# A minibinder against a Klebsiella FAD-binding domain

The starting design was a 70-residue minibinder that paired its strands with those of the target, a Klebsiella protein containing an HpyO/CreE-like FAD/NAD(P)-binding domain. All structures and binding effects here came from computation, not measurement.

Target: MKRIAIVGVGPTGIYTFYELVKRGEPLAITLFEKEAQAGVGMPYSDDNTAAQMLANIASIEIPSIDLTYLQWLQQQSDDWLAARGLERHALHERQFLPRVILGEYYRDRFLYLVERARDVGFVISVCESCEVTDIAVQPTGIAIHTDSAADPVIVDLVAIATGHLWPEEERASRQYFPARGPA

Starting binder: EDIIIELPDNFVLILRPNPDGSITISEWFLTKDGELILISSFIVKKGLEIDIYVNEEGFTVVILTPKDEQ

Folding the sequences together gives this model.
Amino acid sequence: MKRIAIVGVGPTGIYTFYELVKRGEPLAITLFEKEAQAGVGMPYSDDNTAAQMLANIASIEIPSIDLTYLQWLQQQSDDWLAARGLERHALHERQFLPRVILGEYYRDRFLYLVERARDVGFVISVCESCEVTDIAVQPTGIAIHTDSAADPVIVDLVAIATGHLWPEEERASRQYFPARGPA
Amino acid sequence: EDIIIELPDNFVLILRPNPDGSITISEWFLTKDGELILISSFIVKKGLEIDIYVNEEGFTVVILTPKDEQ
Repeated sequence: MKRIAIVGVGPTGIYTFYELVKRGEPLAITLFEKEAQAGVGMPYSDDNTAAQMLANIASIEIPSIDLTYLQWLQQQSDDWLAARGLERHALHERQFLPRVILGEYYRDRFLYLVERARDVGFVISVCESCEVTDIAVQPTGIAIHTDSAADPVIVDLVAIATGHLWPEEERASRQYFPARGPA
Repeated sequence: EDIIIELPDNFVLILRPNPDGSITISEWFLTKDGELILISSFIVKKGLEIDIYVNEEGFTVVILTPKDEQ
């Protein structure tokens, strides 16, 4: 069984994972996410400003993961919708909705994909709060070193899947990191 | 020479060769004012082949495999 690492579980990582699961050949897949929750694509936070920010893409333009975003919204209870300021009869595919809600869709679809993959013989490991630091060749494969475990994870192929649902700039525009930019 | 890859939603991926043969892979956010904010960084040791793909959804994925001597 081929061993695959996916580094990052934002939208890029979720769609990369989806493509592997759709191909149907069972793999051993390890997903690494430095944030506490994989599949959200934005910081896990009580920041009300972030919760109210709208996505810059209409709901119809979100690529589906076995359910469209609108189909998924329609499956939620009336109480769930009301708690988020939504009404069932007002839902439509051309809406721009809060980014937090898009993050909930991605989290749900990610967890669905993990379950779907396991049902057909995939071996899935999800490493949350786990930042990859070094990637190195060894005789037995590619060693993935992290900040959370002493022993590396050994794989045959690594997919670096960058990209986030909402950028650190909106939270960190006041607190950018010191110069570690390109030479 | 650095390889600079523009990503969706104003992210930038930079692949920088180091003198020891390793590569630093870093992800940055490009602000509207043109500033780069570091998101993450890690080291890829020598001996790995690096391939860059853009999938149908427009996402860039960097693939690492052991170098083949054939």

The binder's fourth strand made backbone hydrogen bonds to target Thr133 and Ile135, and its sixth to target Val158 and Ile160. Binder Phe42, Leu48 and Leu64 covered the nonpolar side chains there, while binder Phe59 rested against the target helix bearing Pro11, Thr12 and Tyr15.

## The paired strands and their flanks

In round 1, Arg16Phe/Lys45Phe/Val61Arg/Leu64Tyr, taken as a set, was predicted to disfavor binding strongly. No reliable placement emerged. Binder Val61 had touched target Ala159, and binder Leu64 had nestled among target Ile135, Val158 and Ile160. A charge or bulky ring may have suited these nonpolar spots poorly.

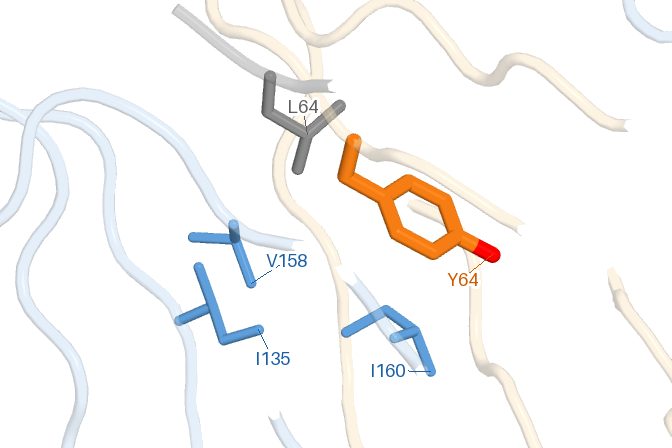
Leu64Tyr near target Ile135, Val158 and Ile160, with the old side chain gray, the new orange and target residues blue. These views use one predicted model apiece and draw its polar contacts as dashes; the text goes by what most predictions agree on, which may be fewer bonds.

The predicted effect of round 2's Arg16Lys/Ile39Glu/Phe59Leu/Val62Lys was much weaker binding. As the binder shifted, Leu59 kept target Thr12 and reached Leu165 but lost Pro11 and Tyr15. Binder Glu39 lost the backbone hydrogen bond to target Lys34. Binder Lys62 still paired with target Ile160, though it brought a charge beside that hydrophobic residue.

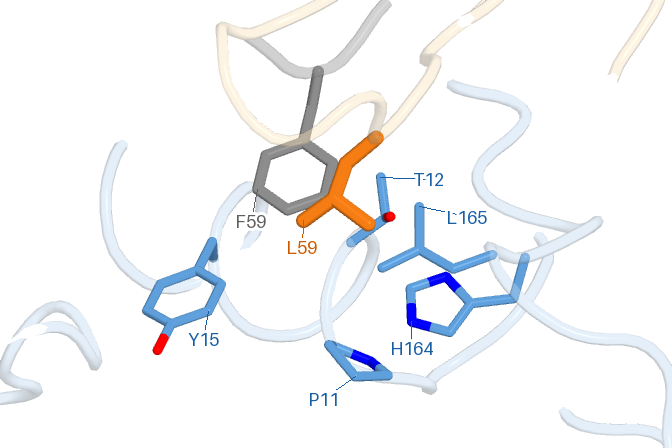
Phe59Leu with target Pro11, Thr12, Tyr15, His164 and Leu165.

Round 3 tried Ile43Tyr/Leu48Tyr/Leu64Ala/Pro66Asn: a far worse binder, by prediction. The model could not place it with confidence. Binder Leu48, Leu64 and Pro66 had together covered the patch around target Ile135 and Ile142, so disturbing that cover was a plausible cause.

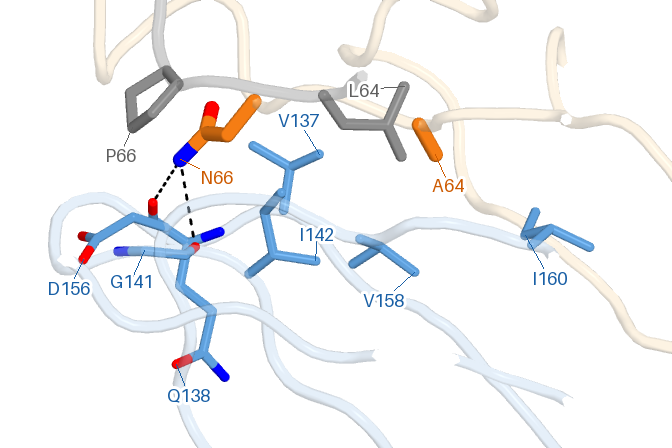
Leu64Ala/Pro66Asn near target Val137, Ile142, Val158 and Ile160.

Introducing Phe11His/Lys45Phe in round 4 roughly kept the predicted affinity. Binder His11 exchanged target His164 and Pro167 for Gly163. Binder Phe45 retained the backbone bond to target Ile135 and lay against Asp134 and Ala136. Such bonds need no particular side chain, which may explain the tolerance.

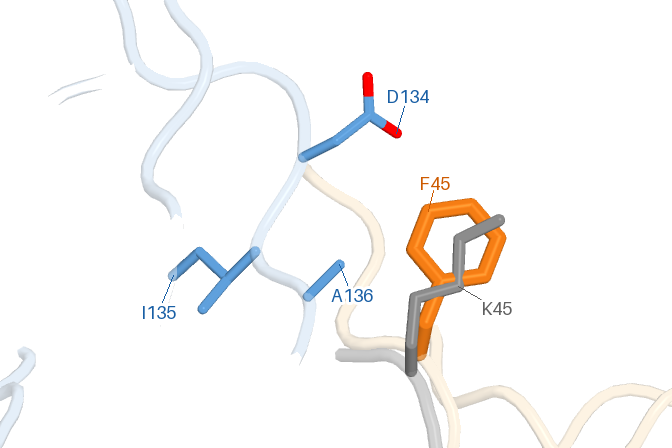
Lys45Phe beside target Asp134, Ile135 and Ala136.

In round 5, Asp9Asn/Leu64Asn, when placed in the running best, shifted modelled binding very unfavorably. No dependable pose was found. Binder Asp9 had only grazed the target, so suspicion fell on position 64, where a polar amide replaced a leucine in hydrophobic surroundings.

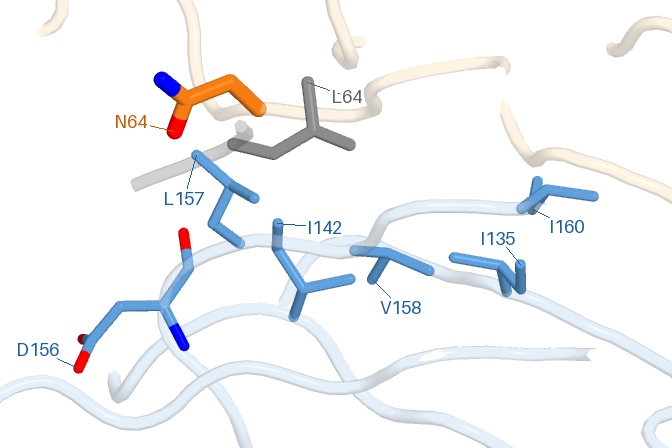
Leu64Asn near target Ile135, Val158 and Ile160.

Round 6 brought Arg16Glu/Glu27Ser, which hurt predicted binding. Binder position 16 had no stable contact before or after. Binder Glu27 had leaned on target Thr162, which the shorter serine scarcely reached, suggesting that length mattered.

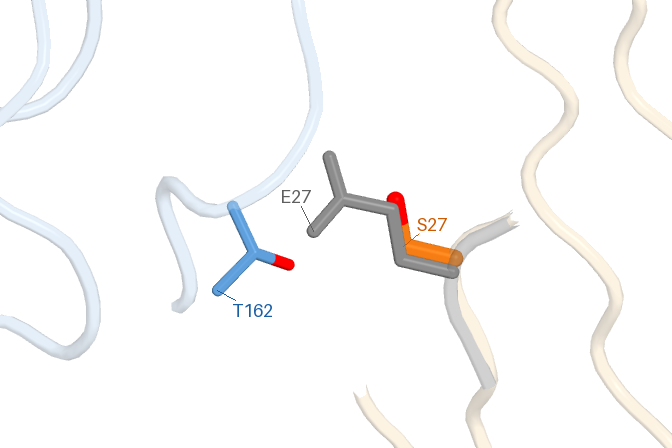
Glu27Ser beside target Thr162, with the old binder laid onto the new pose.

Round 7's Ile43Trp/Gly47Phe appeared to disfavor modelled binding heavily. Binder Trp43 kept its backbone bonds and added target Asp134, while binder Phe47 settled against target Val137, which glycine had only brushed. The pose moved, but these added contacts did not explain the loss.

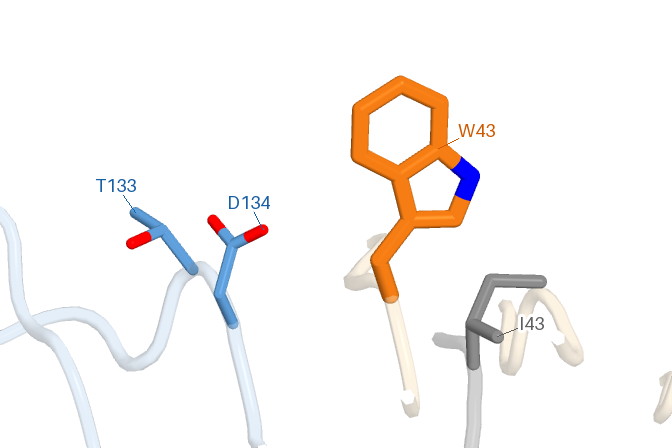
Ile43Trp beside target Thr133 and Asp134.

In round 8, the computed effect of Thr31His/Ile37Arg/Phe42Ser/Leu64Met was weaker binding. Binder Ser42 hydrogen-bonded to the backbone of target Val132 but gave up phenylalanine's contact with Ile135 and Ile160. Binder Met64 lost side-chain contact with target Val158. The new polar bond probably could not repay the lost nonpolar cover.

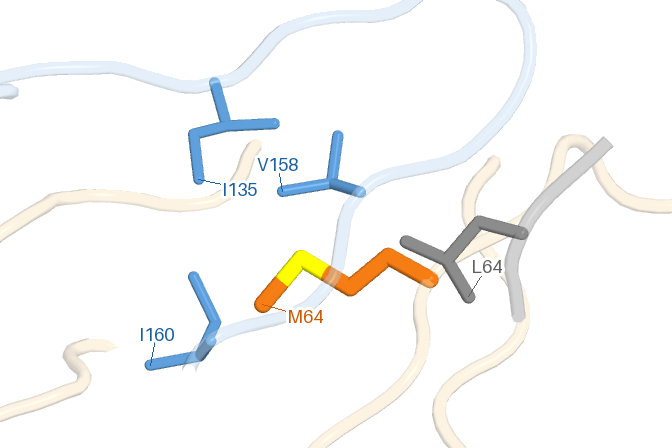
Leu64Met with target Ile135, Val158 and Ile160.

## The rim and the strand edges

Round 9 tried Asp2Tyr/Glu27Asp/Ile39Val/Pro66Phe: a worse binder, as computed. Binder Asp27 and Val39 preserved their contacts with target Thr162 and Lys34, respectively. Binder Phe66 spread from target Ile142 onto Val137 and Gly141, but binder Leu48 slipped off target Ile135. The larger ring may have displaced its neighbor.

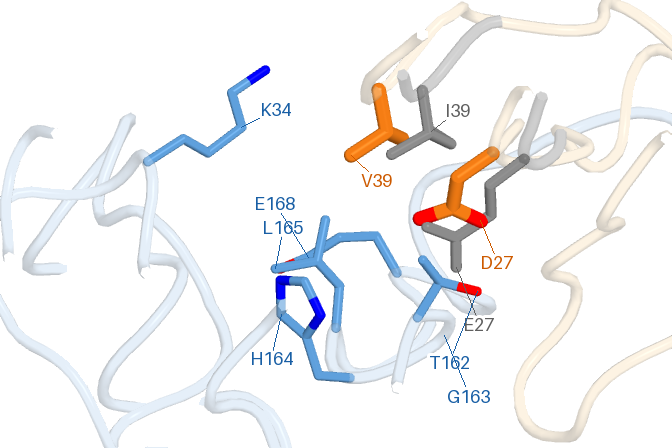
Ile39Val/Glu27Asp near target Lys34, Thr162 and Gly163.

Introducing Leu7Gly/Leu36Tyr in round 10 left the expected affinity about the same. Binder position 7 traded a glancing touch on target Thr162 for one on Arg171, and position 36 stayed without a steady partner. Neither seemed to bear much load in this design.

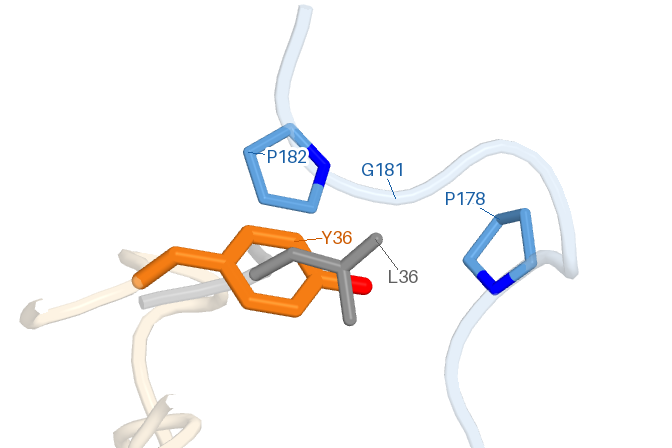
Leu36Tyr with target Pro178, Gly181 and Pro182.

In round 11, Val44Ser/Ile63Val shifted predicted binding unfavorably from the running best. Binder Ser44 nearly lost target Ile135, and binder Val63 kept target Leu157 but no longer reached Ala159. Both substitutions removed nonpolar surface from the paired strands, a likely reason for the decline.

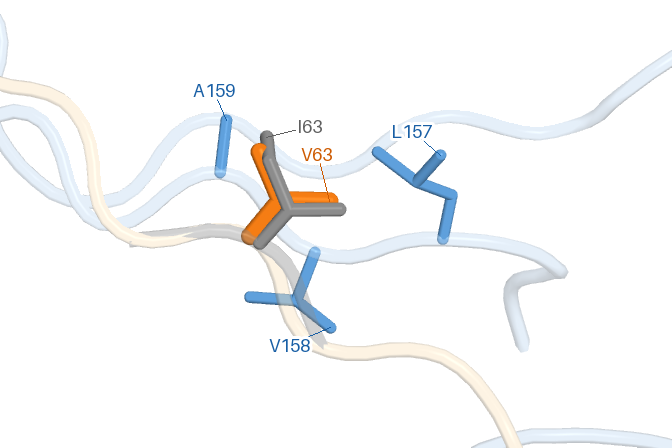
Ile63Val with target Leu157, Val158 and Ala159.

Round 12 brought Asp9Gly/Phe42Val/Lys46Pro/Val62Ile, which helped modelled binding. Binder Val42 gave up target Ile160 but lay along Val132 through Ile135, and binder Leu48 gained target Ala136. Binder Ile62 kept its backbone pairing, while Gly9 and Pro46 made little or no contact. Valine favors strands and may have eased the fit, though no substitution was isolated. All four were carried forward.

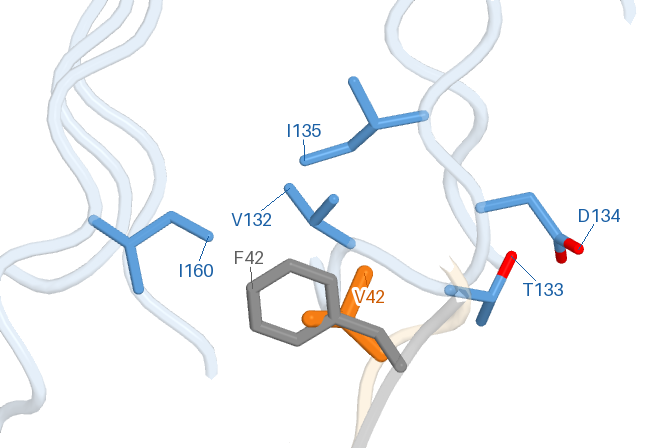
Phe42Val with target Val132, Thr133, Asp134, Ile135 and Ile160.

## The target's His164 loop and neighboring helix

In round 13, Phe11Tyr/Pro46Ser appeared to be binding-neutral in the prediction. Binder Tyr11 rested on target His164 as phenylalanine had, and binder Ser46 skimmed target Val137 as proline had. Neither hydroxyl found a new partner, and the running best stood.

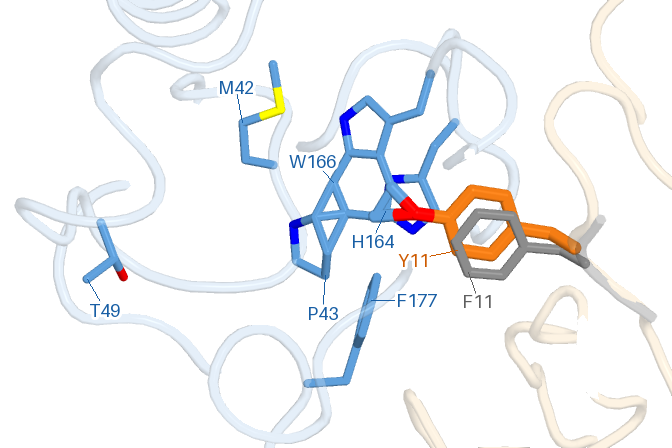
Phe11Tyr near target Met42, His164 and Trp166.

The predicted effect of round 14's Phe11Leu/Ile39Val was stronger binding. Binder Leu11 extended from target His164 to Gly163 and Leu165. Binder Val39 restored a backbone bond to target Lys34, which had faded, and touched Met42. Binder Leu7 and Pro8 also settled against the target loop, and binder Gly9 paired with the backbone of target Leu165.

Leucine may have allowed a closer approach than the rings tried at position 11, though it shared the credit with Val39. Both substitutions joined the running best.

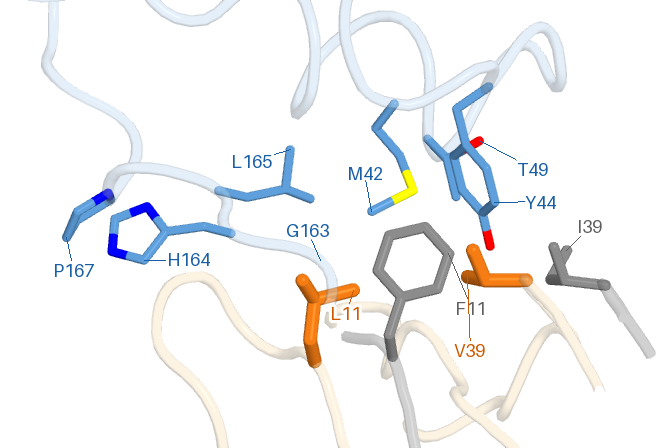
Phe11Leu/Ile39Val with target Met42, Gly163, His164 and Leu165.

Round 15 tried Leu13Phe/Glu27Asn/Val42Ile/Phe59Leu: a worse binder, in the prediction. Binder Asn27 lost glutamate's hydrogen bond to the backbone of target Gly163, perhaps through shorter reach. Binder Ile42 dropped target Thr133 and Asp134, and binder Leu59 dropped target Pro11, Tyr15 and His164. Binder Gly9's backbone pairing also disappeared.

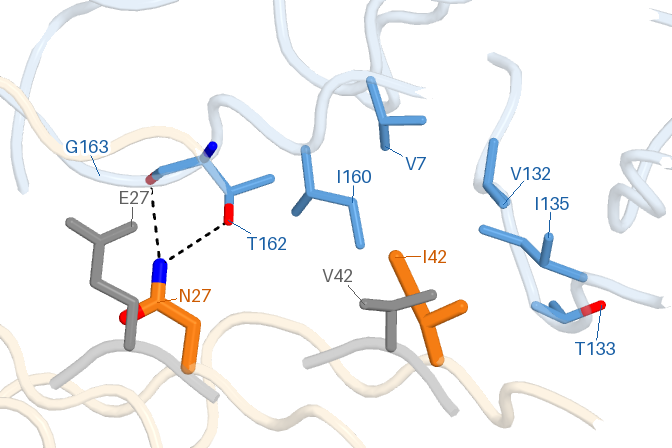
Val42Ile/Glu27Asn near target Val132, Ile135, Thr162 and Gly163.

Introducing Phe29Val/Phe59Ile/Ile63Phe/Leu64Val in round 16 lowered the predicted affinity. Binder Val29 lost the ring's contacts with target Thr49, Gln52 and Leu165, and binder Ile59 held only target Thr12. Binder Phe63 lost target Leu157, and binder Val64 lost target Ile135 and Ile160. The smaller side chains probably could not span their patches.

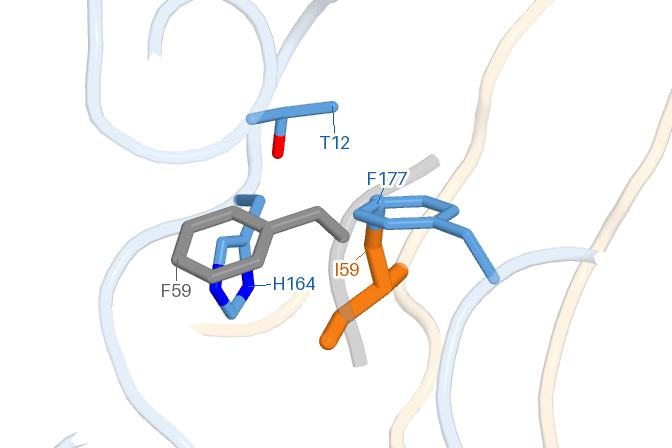
Phe59Ile with target Thr12, His164 and Phe177, the old binder laid onto the new pose.

## What this target wants

The best design came from round 14 and carried Asp9Gly/Phe11Leu/Ile39Val/Phe42Val/Lys46Pro/Val62Ile. It was predicted to bind far better than the start, with a confidently modelled interface.

Final binder: EDIIIELPGNLVLILRPNPDGSITISEWFLTKDGELILVSSVIVKPGLEIDIYVNEEGFTVIILTPKDEQ

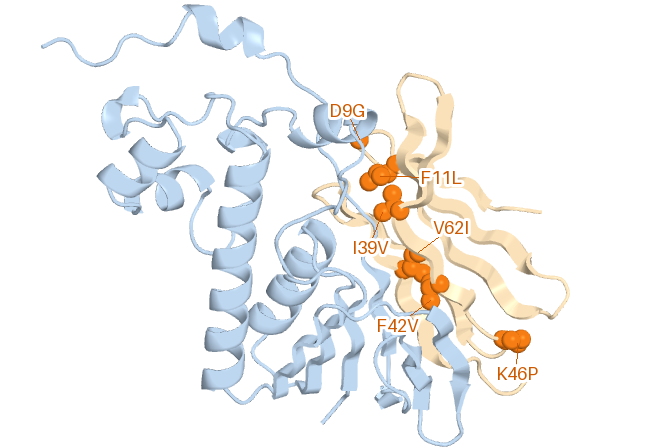
The final complex, target pale blue and binder pale orange, with side chains that differ from the start as orange spheres.

The predictions favored backbone pairing along both target strands, through binder positions 43 and 45 on one side and 60, 62 and 64 on the other. Around these they favored aliphatic cover from binder Val42, Leu48, Ile62, Ile63 and Leu64. Against the target helices they favored the broad rings of binder Phe29 and Phe59. At the target's His164 loop they favored binder Gly9, Leu11 and the long Glu27, with Val39 nearby at target Lys34 and Met42.

Every design that replaced binder Leu64 or Phe59, or shortened Glu27, was predicted to bind worse, though always alongside other substitutions. The predictions also argued against polar or charged side chains on the nonpolar strand patch, and against adding bulky rings at binder positions 43, 47 and 66, even where they made new contacts.